Scientist: Which surface does this minibinder cover on its target, a macro domain-containing protein?

Colleague: A patch of loops and neighbouring helices, mixing hydrophobic side chains, exposed backbone and a few charges. The structures and binding changes we discuss all come from computation, with nothing measured in a lab.

Scientist: Here is the target: MGGQWELIMAAVKQRGDLTLFHGDAIVNAANERMLGGGGVDGAIHRAAGPELLKFCKAVPEVSPGVRCPTGKACVTPGAMLPARHVIHSVGPVYKNAQTSAPLLESTYASCLDAAKKNNFTKIAFPAISCGVYGYPLGEAAEVSACAGCLVHSTHETHAFSLTVSSSHSQIAVRSCVKSGGTLKEIHFYLMSDEAIRAWQHAAESELQPAD

And the starting binder: ESKEERQQRQRFVLRFILSLVNESGLSPKNVLEVAIEFLESRGRGDLADTLRKIVSDEGVSAEEFYRLRDTLWDSYDELLEKIKERLRELRRRR

Each round mutates the best binder so far, the reference. Could Leu18 to Ala with Phe65 to Met give it a tighter hold?

Colleague: No, the predicted hold is looser. Leu18, in the binder's first helix, packs against the target's Ala11, Val12 and Leu20, and Phe65, in its fourth, against Met80. Alanine may be too short, but the variant's placement is uncertain and either mutation could be responsible.

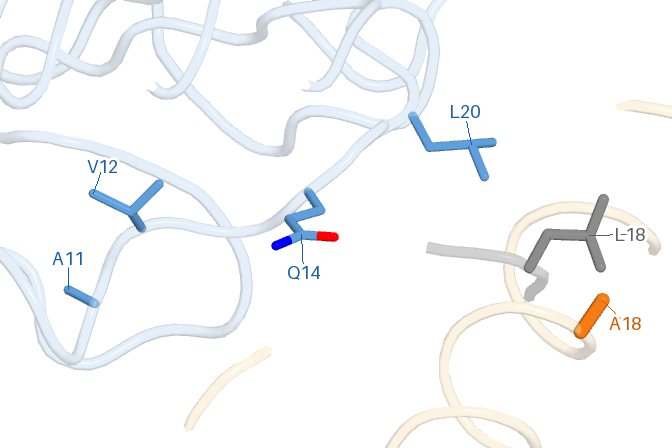
Leu18 to Ala near the target's Ala11, Val12 and Leu20, with the old side chain gray, the new one orange and target residues blue. These views use one predicted model apiece and draw its polar contacts as dashes; a bond that most other predictions lack is treated as absent in the text.

Scientist: Does a variant with Arg15 to His, Asn22 to Trp and Tyr66 to Arg bind more tightly?

Colleague: No, far less tightly in the prediction. The binder's Arg15 lies against the target's Ala47 and Pro82, Asn22 only grazes the target, and Tyr66 has no lasting contact. New rings might crowd the first helix, but no reliable pose shows it.

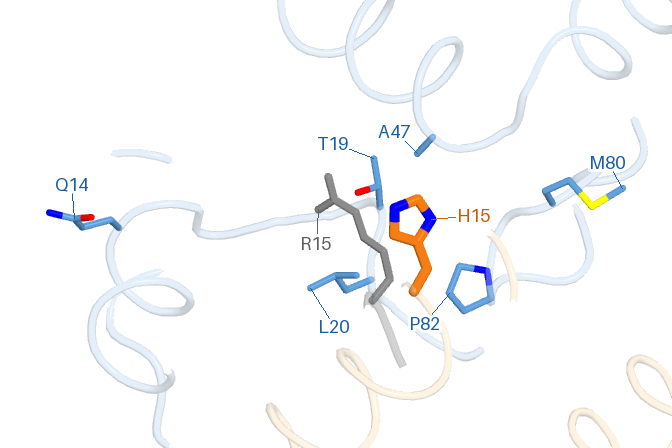
Arg15 to His near the target's Leu20, Ala47, Met80 and Pro82.

Scientist: Would you expect Gln8 to Met to loosen the hold?

Colleague: Yes, it is predicted to loosen. Gln8, early in the first helix, rests on the target's Pro50 and Met80. Methionine seems suited to such nonpolar neighbours, so the contacts don't explain the loss, and the variant has no dependable pose.

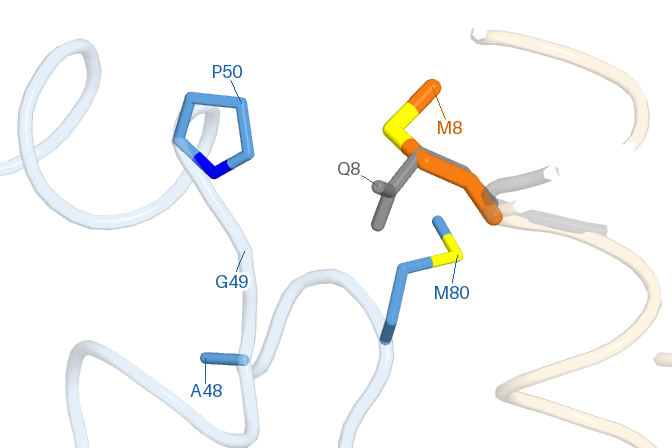
Gln8 to Met near the target's Pro50 and Met80.

Scientist: What's the likely effect of Ser56 to Glu, Asp57 to Gly and Trp73 to Tyr?

Colleague: Likely a large loss in binding. Of these, only Trp73, in the fourth helix, has steady contacts, hydrogen bonding to the target's Pro82 backbone and packing against Arg84. Tyrosine may not reproduce them, though three mutations and an unresolved pose leave that open.

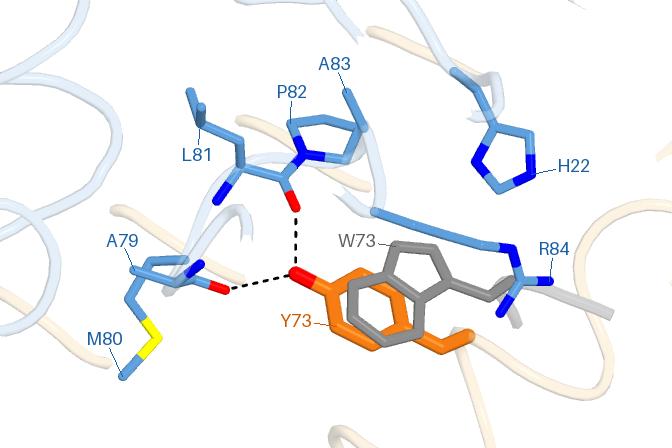
Trp73 to Tyr near the target's His22, Pro82 and Arg84.

Scientist: Is the variant combining Gln8 to Met with Arg15 to Asn a stronger binder?

Colleague: Yes, it is predicted to be stronger, and becomes the reference. Met8 keeps glutamine's partners. Asn15 still touches the target's Pro82 and adds hydrogen bonds to the backbone of Ala47 and Met80, while the binder's Ser19 gains packing on Leu20. Since Met8 alone fares worse, asparagine makes the difference here, probably because its short amide fits the exposed backbone.

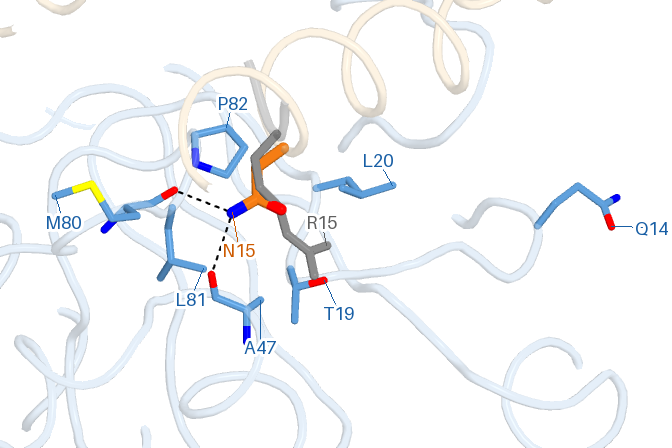
Arg15 to Asn near the target's Ala47, Met80 and Pro82.

Scientist: Could Phe12 to Trp with Ser19 to Glu tighten the hold?

Colleague: No, the modelled hold is far looser. In the first helix, Phe12 sits on the target's Met80, and Ser19 hydrogen bonds to the Leu20 backbone beside Pro82. Both replacements are larger and glutamate adds charge, so crowding is plausible, but the model cannot settle on a pose.

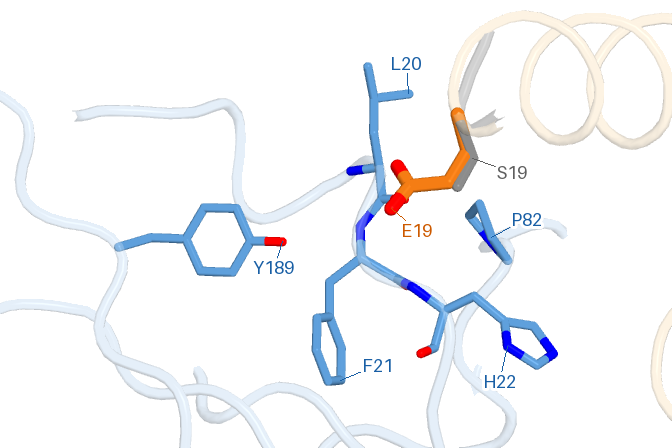
Ser19 to Glu near the target's Leu20, His22 and Pro82, with the variant laid onto the earlier design's pose.

Scientist: Does the Leu18 to Arg variant bind more tightly than the reference?

Colleague: Yes, more tightly by prediction, so we keep it. In the reference, Leu18 packs only against the target's Leu20. Arginine retains that, reaches Ala11 and hydrogen bonds to Gln14, although the binder's Met8 leaves Pro50. Its long stem can apparently pack like leucine while its tip finds a polar partner.

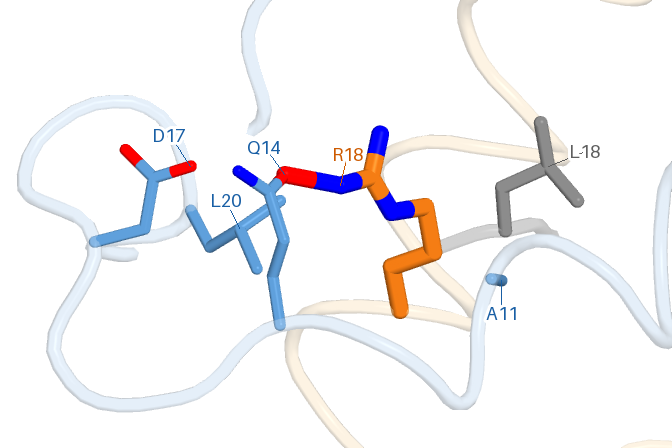
Leu18 to Arg near the target's Ala11, Gln14 and Leu20.

Scientist: Would you expect Gln10 to Ala, Phe16 to Ile and Val55 to Tyr to loosen the hold?

Colleague: Yes, the predicted hold loosens greatly. The binder's Gln10 leans on the target's Gln4, which Val55 in the third helix just brushes, and Phe16 skims Pro82. Such light contacts hardly explain so large a loss, and the new pose is unclear.

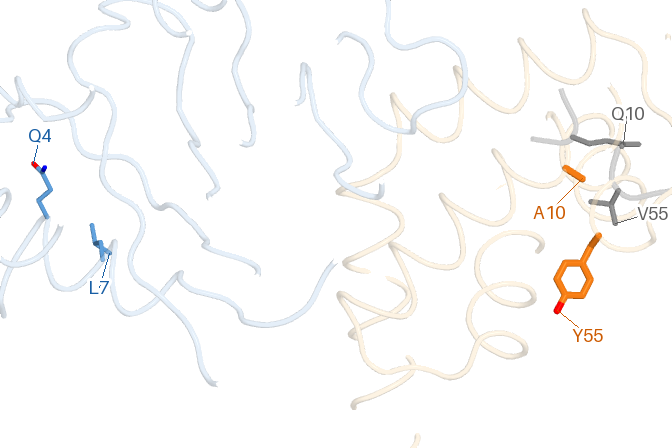
Val55 to Tyr and Gln10 to Ala near the target's Gln4 and Leu7.

Scientist: What's the likely effect of Glu4 to Asn, Phe12 to Leu and Pro28 to Ala?

Colleague: Likely a large loss, with no trustworthy placement. The binder's Glu4 has no steady partner, but Phe12 covers the target's Met80, and Pro28, in the second helix, meets Ile8 and Val12. Shrinking both could thin the hydrophobic packing, though their effects can't be separated.

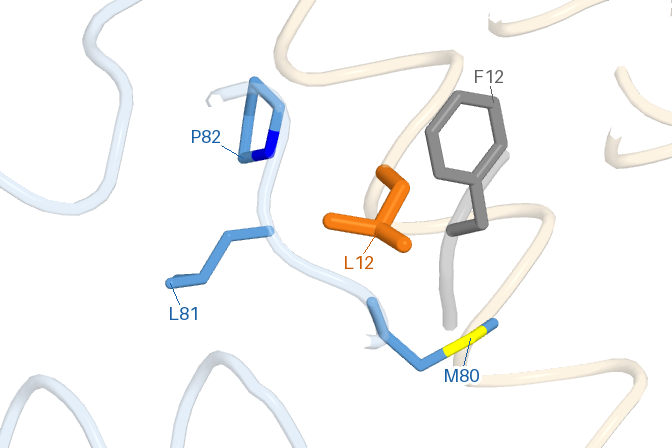
Phe12 to Leu near the target's Met80, Leu81 and Pro82.

Scientist: Is the Asp57 to Asn variant a stronger binder?

Colleague: No, it is predicted to be about equivalent, so the reference stays. This binder loop residue goes from grazing the target's Gln4 to no steady contact. Arg18 also loses its hydrogen bond to the target's Gln14, suggesting that bond is dispensable.

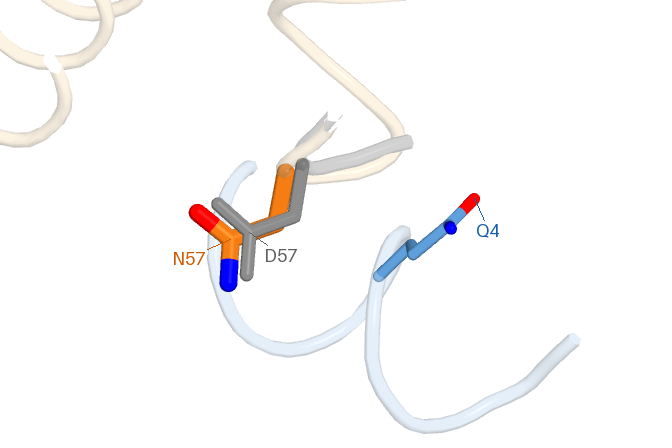
Asp57 to Asn near the target's Gln4.

Scientist: Could Gln10 to Ile give a tighter hold?

Colleague: No, the computed hold is looser. Gln10, in the first helix, packs against the target's Gln4, and isoleucine loses that contact. A long polar side chain probably suits this neighbour better than a branched hydrophobic one.

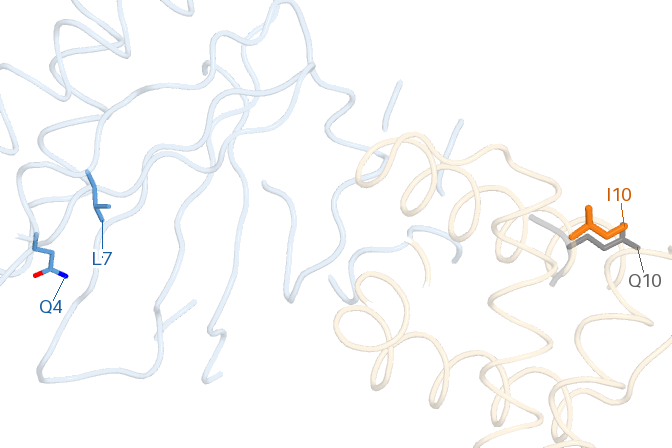
Gln10 to Ile near the target's Gln4 and Leu7.

Scientist: Does the Arg11 to Asn variant bind more tightly?

Colleague: No, the prediction is much weaker binding. From the first helix, Arg11 lies across the target's Gly49 and Met80 and hydrogen bonds to the Arg46 backbone. Asparagine is probably too short to do both, though its pose is uncertain.

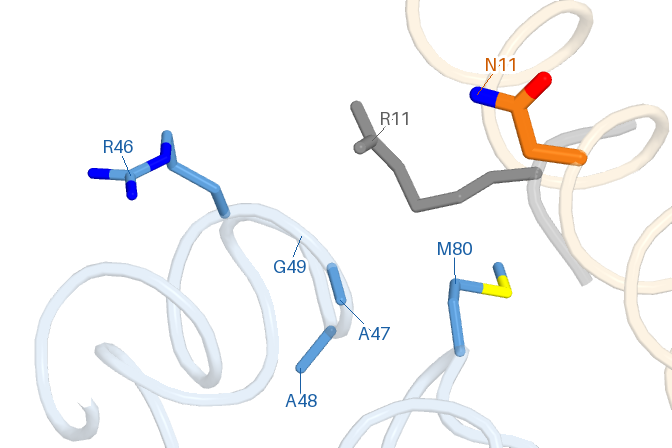
Arg11 to Asn near the target's Arg46, Gly49 and Met80.

Scientist: Would you expect Asn22 to Gln to loosen the hold?

Colleague: No, the modelled hold tightens, and this is the new reference. Asn22, late in the first helix, packs against the target's Arg15 and hydrogen bonds to its backbone. Glutamine instead bonds to the Asp17 backbone and packs against Gly16, Asp17 and Leu20. One extra carbon seems to seat the amide more fully along this loop.

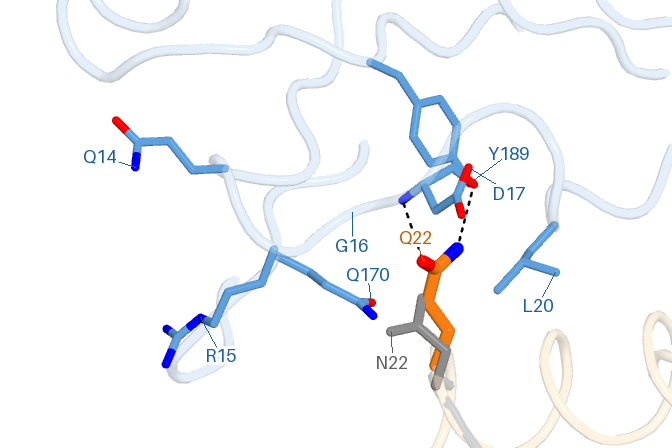
Asn22 to Gln near the target's Arg15, Gly16, Asp17 and Leu20.

Scientist: What's the likely effect of Asp70 to Gln, Leu72 to Ala and Tyr76 to Trp?

Colleague: Likely a gain, and all three fourth-helix mutations carry forward. Gln70 now brushes the target's Arg84, position 72 still has no steady contact, and Trp76 packs against His22 as tyrosine does. The binder's Arg69 gains a hydrogen bond to the target's Ala79 backbone, and Trp73's backbone gains one to Arg84. The helix may sit better, but no single mutation can take the credit.

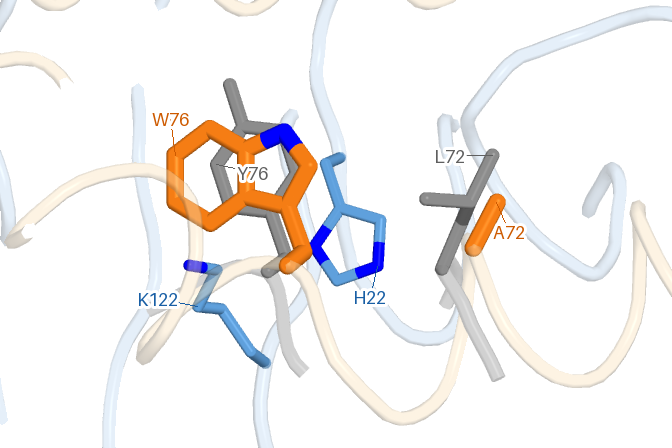
Tyr76 to Trp and Leu72 to Ala near the target's His22 and Lys122.

Scientist: Is a variant with Arg11 to Gln, Phe12 to Trp and Trp76 to Tyr stronger?

Colleague: No, it is predicted to be far weaker. Gln11 loses the target's Arg46 and Gly49 and scarcely reaches Met80. Trp12 stays on Met80 and trades packing on Leu81 for a bond to its backbone, while Tyr76 keeps His22. The binder's Phe65 leaves Met80, and Trp73 loses its backbone bonds to His22 and Arg84. Losing arginine is a plausible cause, though not isolated here.

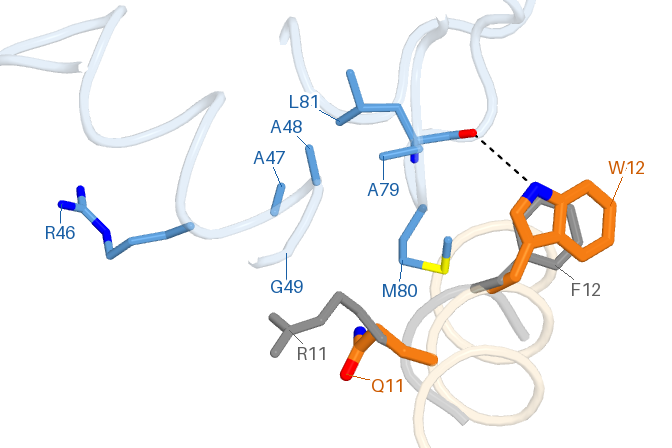
Arg11 to Gln and Phe12 to Trp near the target's Arg46, Gly49, Met80 and Leu81.

Scientist: Could Arg11 to Phe with Ser24 to Gly tighten the hold?

Colleague: No, the expected hold is much looser. Phe11 cannot hydrogen bond to the target's Arg46 and only skims Gly49 and Met80, and the binder's Trp73 loses its backbone bond to Arg84. Position 24 has no steady contact either way, though glycine could weaken the helix. Bulk seems no substitute for arginine's reach and polar tip.

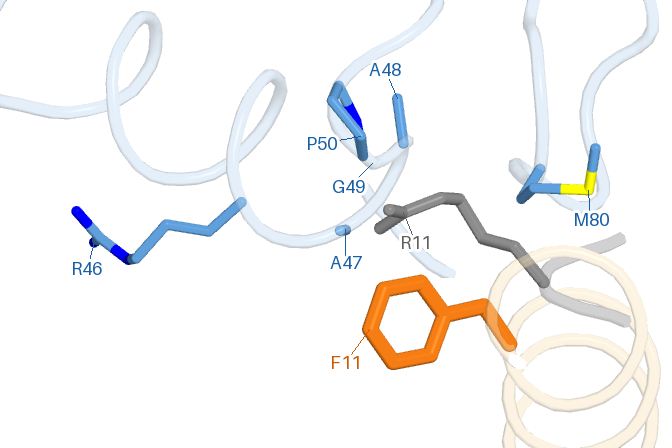
Arg11 to Phe near the target's Arg46, Gly49 and Met80.

Scientist: Which design is best overall?

Colleague: The one carrying Met8, Asn15, Arg18, Gln22, Gln70, Ala72 and Trp76. It has a confidently modelled interface and is predicted to bind far better than the start.

Its sequence is: ESKEERQMRQRFVLNFIRSLVQESGLSPKNVLEVAIEFLESRGRGDLADTLRKIVSDEGVSAEEFYRLRQTAWDSWDELLEKIKERLRELRRRR

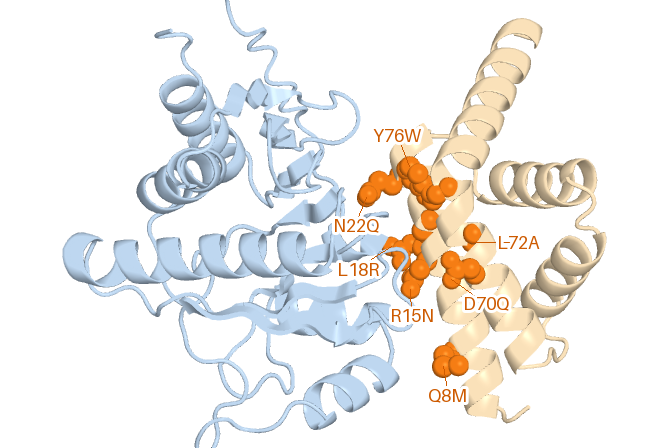
The whole final complex, with the target pale blue, the binder pale orange and side chains that differ from the start as orange spheres.

Scientist: So what does this target want from a binder?

Colleague: The predictions favor nonpolar packing around its Met80, combined with hydrogen bonds to exposed backbone. On the binder, Arg11 reaches the target's Arg46, a short amide at 15 bridges Ala47 and Met80, and a longer amide at 22 meets Asp17. Position 18 favors a long side chain against Leu20, next to a small, polar Ser19. Phe12 and Phe65 cover Met80, joined by Met8, which is favored only as tried with Asn15. In the fourth helix, Trp73 and Trp76 lie against the target's Arg84 and His22, and Asp74 forms a salt bridge with Arg84.

The predictions argue most clearly against replacing Arg11, and also against isoleucine at 10. Changes to Phe12, Ser19, Pro28, Phe65 and Trp73 look risky too, though they appear only alongside other mutations.